Q: Which surface does this nanobody cover on its target, the bacterial CRISPR system Cms protein Csm2?

Target sequence: MKMDKDSSLKLANKLSEDAKKIAQLWEGERGASKNKIRKFFSEFRRIERVYKNGGSTDESFYRILPQLKLIISKVYYDSQRSGNSLPMSIKSFFEKEIKSISVKEDFEEFMLYFEAILGFANLKN

Starting nanobody: EVQLVESGGGLVQAGGSLRLSCVASGIILSKYRMAWYRQPPGNERDWVATIYKDLTFYADSVKGRFTVSRDNAKNTLYLQMNSLEPEDTATYYCWDDDHAIWGQGTLVTVSS

Structure prediction before any mutation:
């Protein structure tokens, strides 16, 4: 990832302070299930592996982009089917972040950000 | 037995400010995770802000403009809304996440 100083500092803050703050919100919230949230992380990881196996190019990104957008529906479907629905704050997080992914660098940054959140969060089952 | 009653809604011009209150009875508000939600006309309820212990959290759409706080002596939760935009028009609800209790809502209308 090649960036100037300002972009690097902004990303460093996102992966530290912003991620820690989101983690604090999630870890106490009713319905913020470790298993459900990590299930979605696994979905993103699977898509990321396909992207990387295609060479991490613009072309490989555009091939997986529909799968990323489909996760929005899966977030809402999972919430309807479960007695422990994901909190609206977490559904909003996924919807906002996924809608913001338009180029491969957005996806790469999102994967780092989500991983950082999970690294800080002490989620419960 | 637990009740949350919102107040402070009204009509305000874009760029203006408004402060919403949520008075709790039957609980000690400071012990619990409390939140503000809003429901724009014809839309689903959206999360706005959460306060828990001394930590505050905001949806990106209101960050920097809205402040959630509470007054423990009055057992009251507040939402200070600044730089209001027409998109902020909604019924605002107080939510107790630990007891799963909603207030009745207070309407905020922001005119352009």
């Amino acid at each position: 990832m090649k960036m100037d100083k300002d972009s690097s500092l902004k990303l460093a803050n996102k992966l530290s302070e912003d991620a820690k703050k989101i983690a604090q919100l999630w870890e106490g919230e009713r319905g913020a299930s470790k298993n459900k949230i990590r299930k979605f992380f696994s979905e993103f990881r699977r898509i990321e592996r396909v992207y990387k196996n295609g060479g991490s190019t613009d072309e490989s990104f555009y091939r997986i982009l529909p799968q990323l957008k489909l996760i929005i529906s899966k977030v809402y479907y999972d919430s309807q089917r479960s007695g422990n629905s994901l909190p609206m704050s977490i559904k909003s997080f996924f919807e906002k972040e996924i809608k913001s992914i338009s180029v491969k660098e957005d996806f790469e940054e999102f994967m780092l950000y989500f991983e950082a959140i999970l690294g800080f969060a002490n989620l419960k089952n | 037995e637990v009740q949350l009653v919102e107040s402070g809604g009204g009509l305000v011009q874009a760029g203006g400010s408004l402060r919403l209150s949520c008075v709790a009875s039957g609980i000690i508000l400071s012990k619990y995770r409390m939140a503000w939600y809003r429901q724009p006309p014809g839309n689903e309820r959206d999360w706005v802000a959460t306060i828990y212990k001394d930590l505050t959290f905001y949806a990106d759409s209101v960050k920097g403009r809205f402040t959630v706080s509470r007054d423990n002596a009055k057992n009251t939760l507040y939402l200070q809304m600044n730089s209001l935009e027409p998109e902020d028009t909604a019924t605002y609800y107080c939510w107790d996440d630990d007891h799963a209790i909603w207030g009745q809502g207070t309407l905020v209308t922001v005119s352009s």

A: It covers a helical patch and an adjoining loop. Every structure and outcome here is a prediction, with nothing measured. Numbering runs sequentially along each chain, without an antibody scheme.

The binder's CDR2 lies against helical target residues K21, Q24 and L25. R33 in CDR1 reaches target L25, G28 and E29, while CDR3 meets the loop at R30. Framework residues Y37, W47 and D60 touch target M88, S89 and K96, respectively.

Q: What comes of substituting F to W at position 57 and D to E at position 98 in the binder?

A: The pair is predicted to be beneficial and becomes the working design. W57 keeps phenylalanine's packing against target K21, Q24 and L25, and its indole NH allows a hydrogen bond to the K21 backbone. Binder T56 also gains a bond to K21. E98, like the aspartate, bonds to target R30 through its backbone. The new contacts suggest tryptophan helps, but the substitutions are not separated.

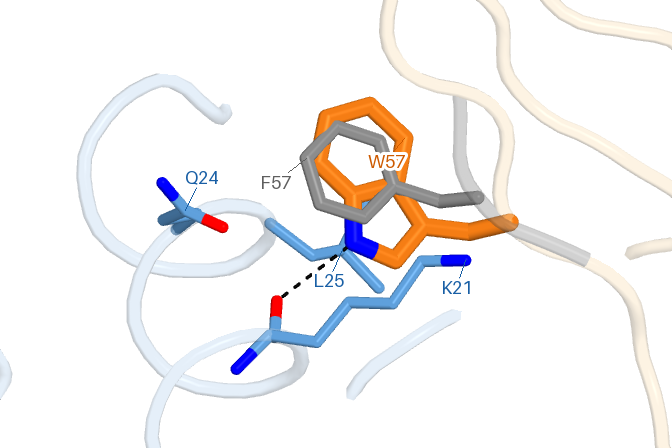
F to W at position 57 beside target K21, Q24 and L25, with the old side chain gray, the new one orange and target residues blue. Throughout, dashed lines are the polar contacts of just the one model drawn; the text goes by what most predictions agree on, which may be fewer bonds.

Q: And W to Y at position 57?

A: This is predicted to be strongly deleterious, leaving no reliable binding arrangement. Tyrosine is aromatic and can donate a hydrogen bond, but its smaller ring and differently placed donor may not reproduce tryptophan's fit against target K21, Q24 and L25.

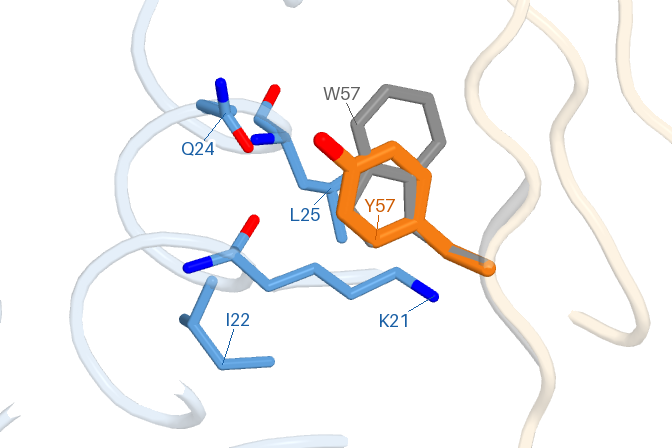
W to Y at position 57, overlaid on the earlier pose near target K21, Q24 and L25.

Q: What about R to N at position 33 with T to S at position 56?

A: The prediction is strongly deleterious, with no dependable placement. R33 hydrogen-bonds to the target backbone at L25 and G28, which the shorter asparagine may not reach. T56 bonds to target K21 through its backbone, which serine could also do, though its share of the loss is unknown.

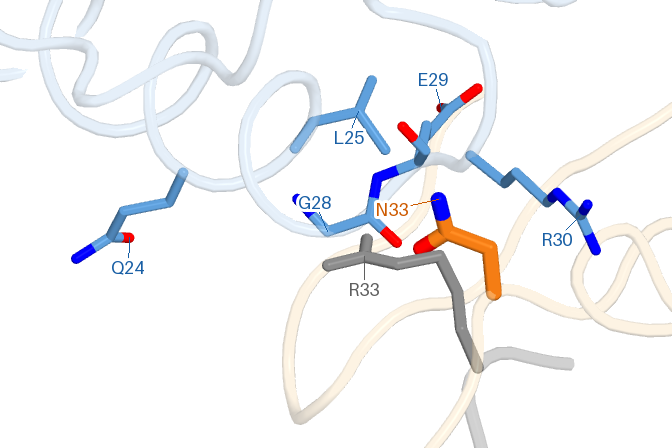
R to N at position 33 near target L25, G28 and E29.

Q: Suppose it is R to I at position 33 and T to K at position 56?

A: That mutant is also predicted to be highly deleterious, and its position is uncertain. Isoleucine cannot supply arginine's side-chain hydrogen bonds, and lysine brings positive charge near target K21. Either could matter.

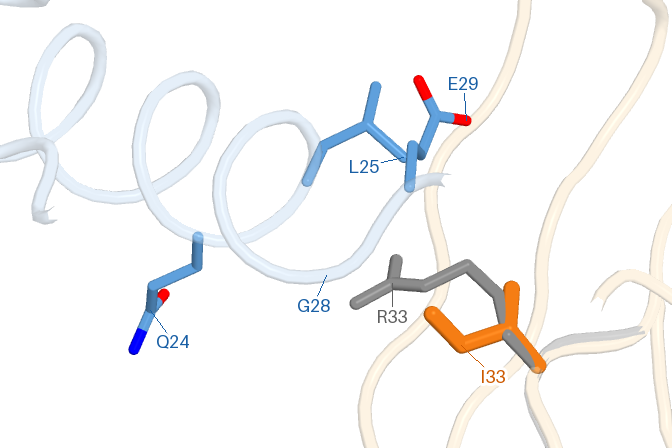
R to I at position 33, overlaid on the earlier pose near target L25, G28 and E29.

Q: How does R to F at position 33 fare with D to E at position 97?

A: A large deleterious effect is predicted, without a trustworthy pose. Phenylalanine lacks arginine's donors. Glutamate keeps the charge of D97 in CDR3, but its extra length may disturb the hydrogen bond to the target's R30 backbone.

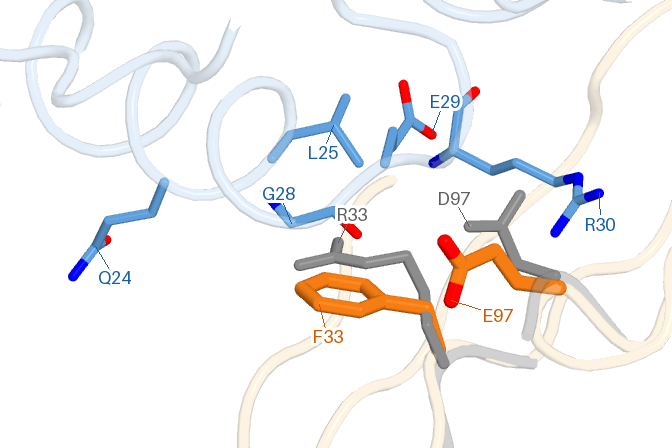
R to F at position 33 and D to E at position 97, overlaid on the earlier pose near target G28, E29 and R30.

Q: What if R to N at position 33 is combined with W to Y at position 57?

A: Together they are predicted to be about neutral, and the working design stays. The binder sits differently: N33 bonds to the backbone of target S102, and Y57 rests against target D58 and Y62. The result therefore does not show that these residues suit the original site.

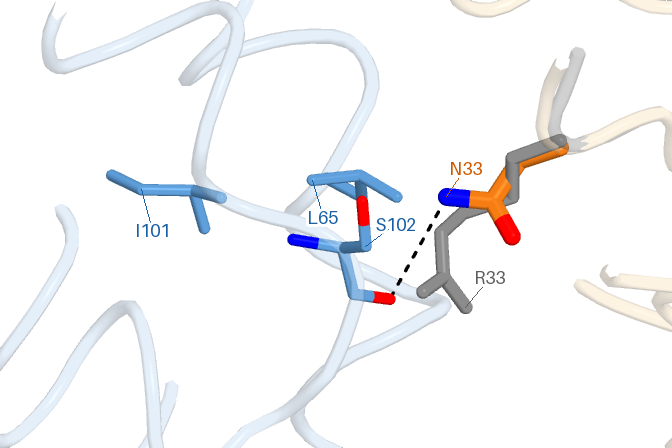
R to N at position 33 near target L65, I101 and S102, with the old binder overlaid on the new pose.

Q: What does A to S at position 100 do?

A: It is predicted to be deleterious. Alanine in CDR3 packs against target R30, whereas the more polar serine hardly reaches it. Binder D60 also loses its salt bridge to target K96. New contacts from binder Y37, W47 and W102 to target S89, S92 and M88 apparently do not compensate.

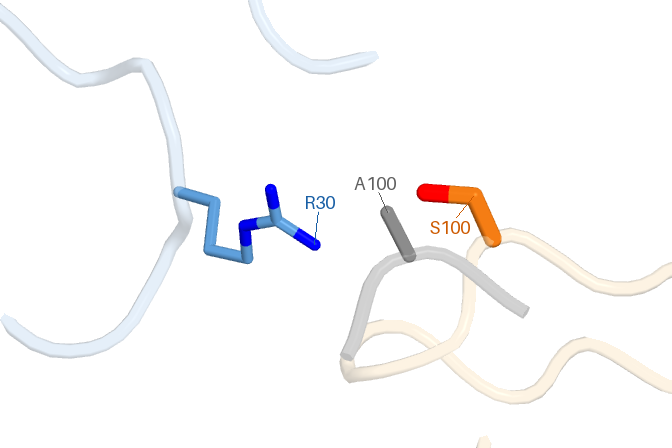
A to S at position 100 beside target R30.

Q: And R to W at position 33 alongside A to Q at position 100?

A: These are predicted to be severely deleterious, with no credible complex. Rigid tryptophan may not follow arginine's path to the target backbone, and glutamine may crowd target R30 where alanine fits. Their effects cannot be told apart.

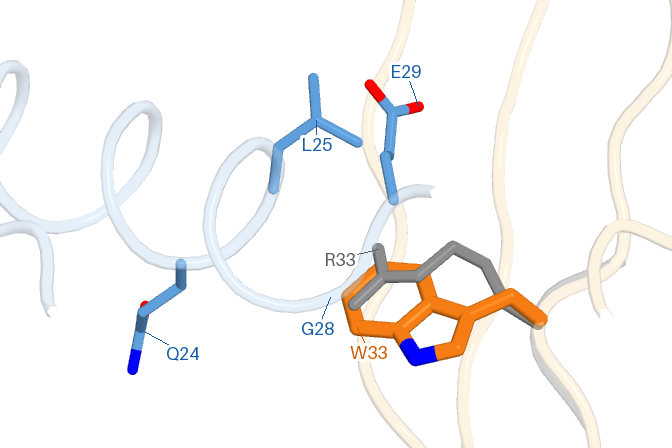
R to W at position 33, overlaid on the earlier pose near target L25, G28 and E29.

Q: How about D to L at position 97?

A: Leucine is predicted to be strongly deleterious, and the pose becomes unreliable. It resembles aspartate in shape but cannot hydrogen-bond through its side chain, which suggests that the target backbone around R30 needs a polar partner.

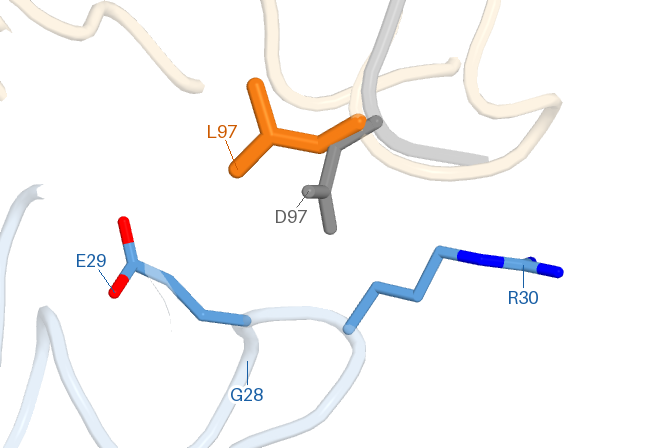
D to L at position 97, overlaid on the earlier pose near target G28, E29 and R30.

Q: What happens with W to F at position 57 plus A to D at position 100?

A: The predicted effect is highly deleterious, with no convincing placement. Phenylalanine gives up the side-chain bond to target K21, yet it does occupy this site in the starting design. Aspartate may therefore contribute, disrupting alanine's packing on target R30 despite the complementary charge.

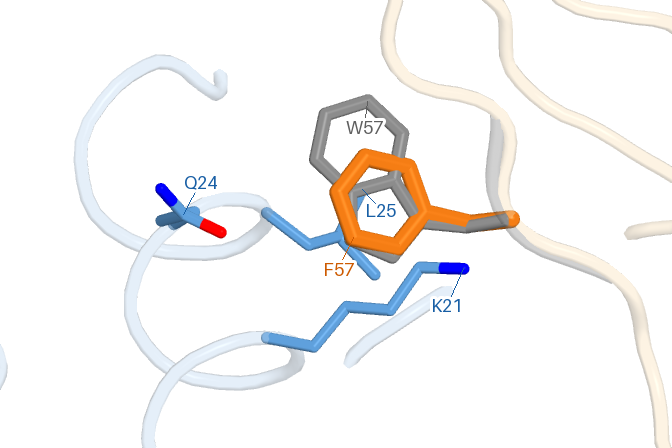
W to F at position 57, overlaid on the earlier pose near target K21, Q24 and L25.

Q: And D to N at position 97?

A: This substitution is predicted to be beneficial and joins the working design. Aspartate bonds to the target's R30 backbone. Asparagine still packs against R30, bonds to it through its own backbone, and reaches the backbone of target G28. Its amide can donate a hydrogen bond to a carbonyl, which plausibly explains the gain. Binder R33 loses its packing on target E29 and now bonds to the Q24 backbone.

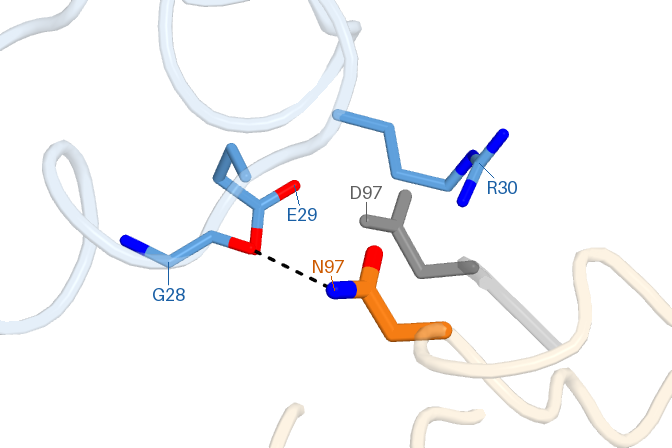
D to N at position 97 beside target G28, E29 and R30.

Q: What follows from R to L at position 33 with L to M at position 55?

A: The mutant is predicted to be strongly deleterious. L33 packs against target G28 and E29 but loses arginine's bond to Q24. M55 sits closer against Q24 than leucine does, and binder Y52 meets G28. However, binder W47 and A100 lose their packing on target L25 and R30. The added contacts seem a poor exchange.

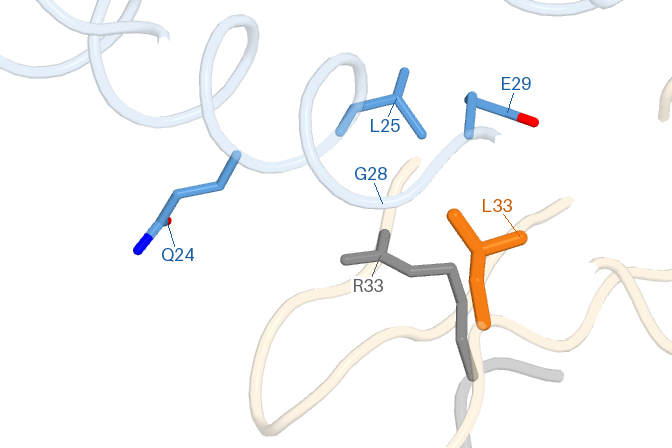
R to L at position 33 beside target Q24, G28 and E29.

Q: What about L to Y at position 55 alone?

A: Tyrosine here is predicted to be highly deleterious. Both residues only graze target Q24, so the contacts do not explain the loss.

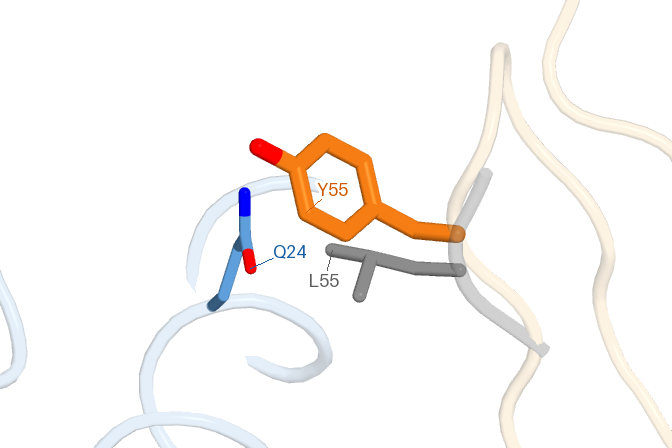
L to Y at position 55 near target Q24.

Q: Suppose W to F at position 57 comes with A to L at position 59?

A: A strongly deleterious result is predicted, with no reliable pose. Phenylalanine again removes the indole's bond to target K21. A59 just brushes target S92, and leucine may be too bulky there, though it is not examined alone.

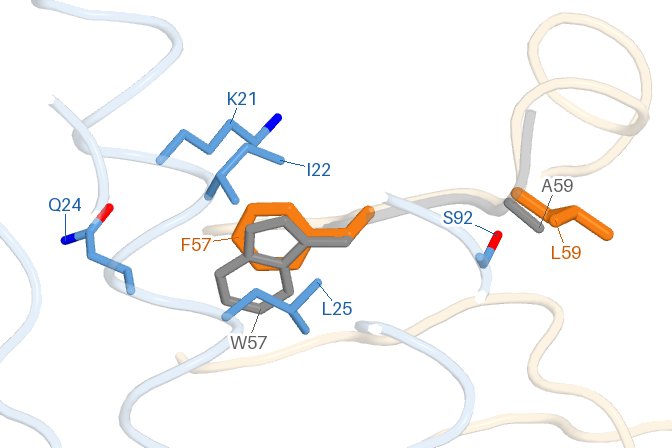
W to F at position 57 and A to L at position 59, overlaid on the earlier pose near target K21, L25 and S92.

Q: And L to I at position 55 with W to D at position 57?

A: They are predicted to be severely deleterious, leaving the placement unresolved. Aspartate might attract target K21, but it removes the broad ring covering K21, Q24 and L25. Isoleucine may also contribute, since position 55 is sensitive despite its slight contact.

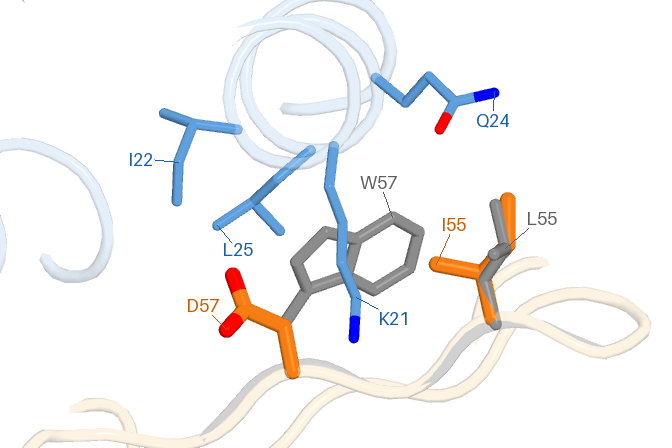
L to I at position 55 and W to D at position 57, overlaid on the earlier pose near target K21, Q24 and L25.

Q: What does T to N at position 50 do?

A: It is predicted to be strongly deleterious, with no dependable pose. Threonine in CDR2 packs against target L25. Asparagine lacks its methyl group and probably puts a polar amide against that hydrophobic side chain.

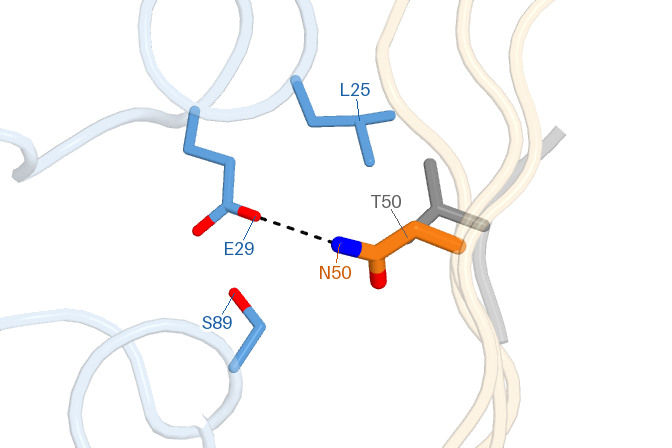
T to N at position 50 near target L25, E29 and S89.

Q: Which design comes out best?

A: The one carrying F to W at position 57, D to N at position 97 and D to E at position 98. It is predicted to be a large improvement on the start, with moderate confidence in its interface.

Final sequence: EVQLVESGGGLVQAGGSLRLSCVASGIILSKYRMAWYRQPPGNERDWVATIYKDLTWYADSVKGRFTVSRDNAKNTLYLQMNSLEPEDTATYYCWDNEHAIWGQGTLVTVSS

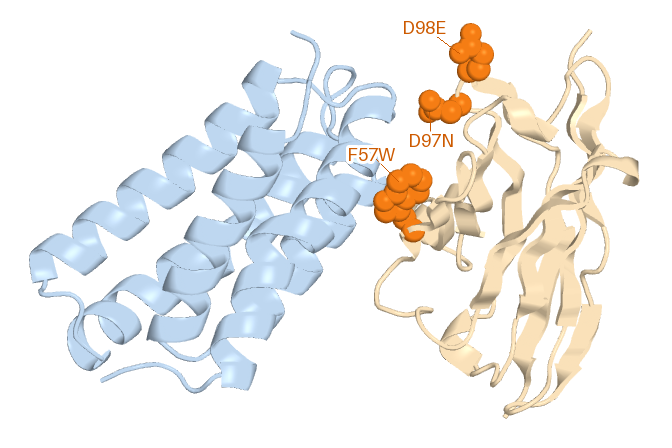
The final complex, with the target pale blue, the binder pale orange and side chains that differ from the start as orange spheres.

Q: What does this target want from a binder?

A: The predictions favor tryptophan at binder position 57, covering target K21, Q24 and L25 while bonding to the backbone, with threonine at 50 against L25. At the target's G28 to R30 stretch, they favor a short amide at 97 and a small nonpolar residue at 100. Arginine's long reach and donors appear to suit position 33, although it is only ever replaced alongside another substitution. Framework Y37, W47 and D60 cover target M88, S89 and K96, while the value of E98 remains unresolved.

At this site, the predictions argue against smaller residues at 57, leucine at 97, serine at 100, asparagine at 50 and tyrosine at 55. They favor preserving the packing around target L25 and R30 while giving the nearby backbone well-placed hydrogen-bond partners.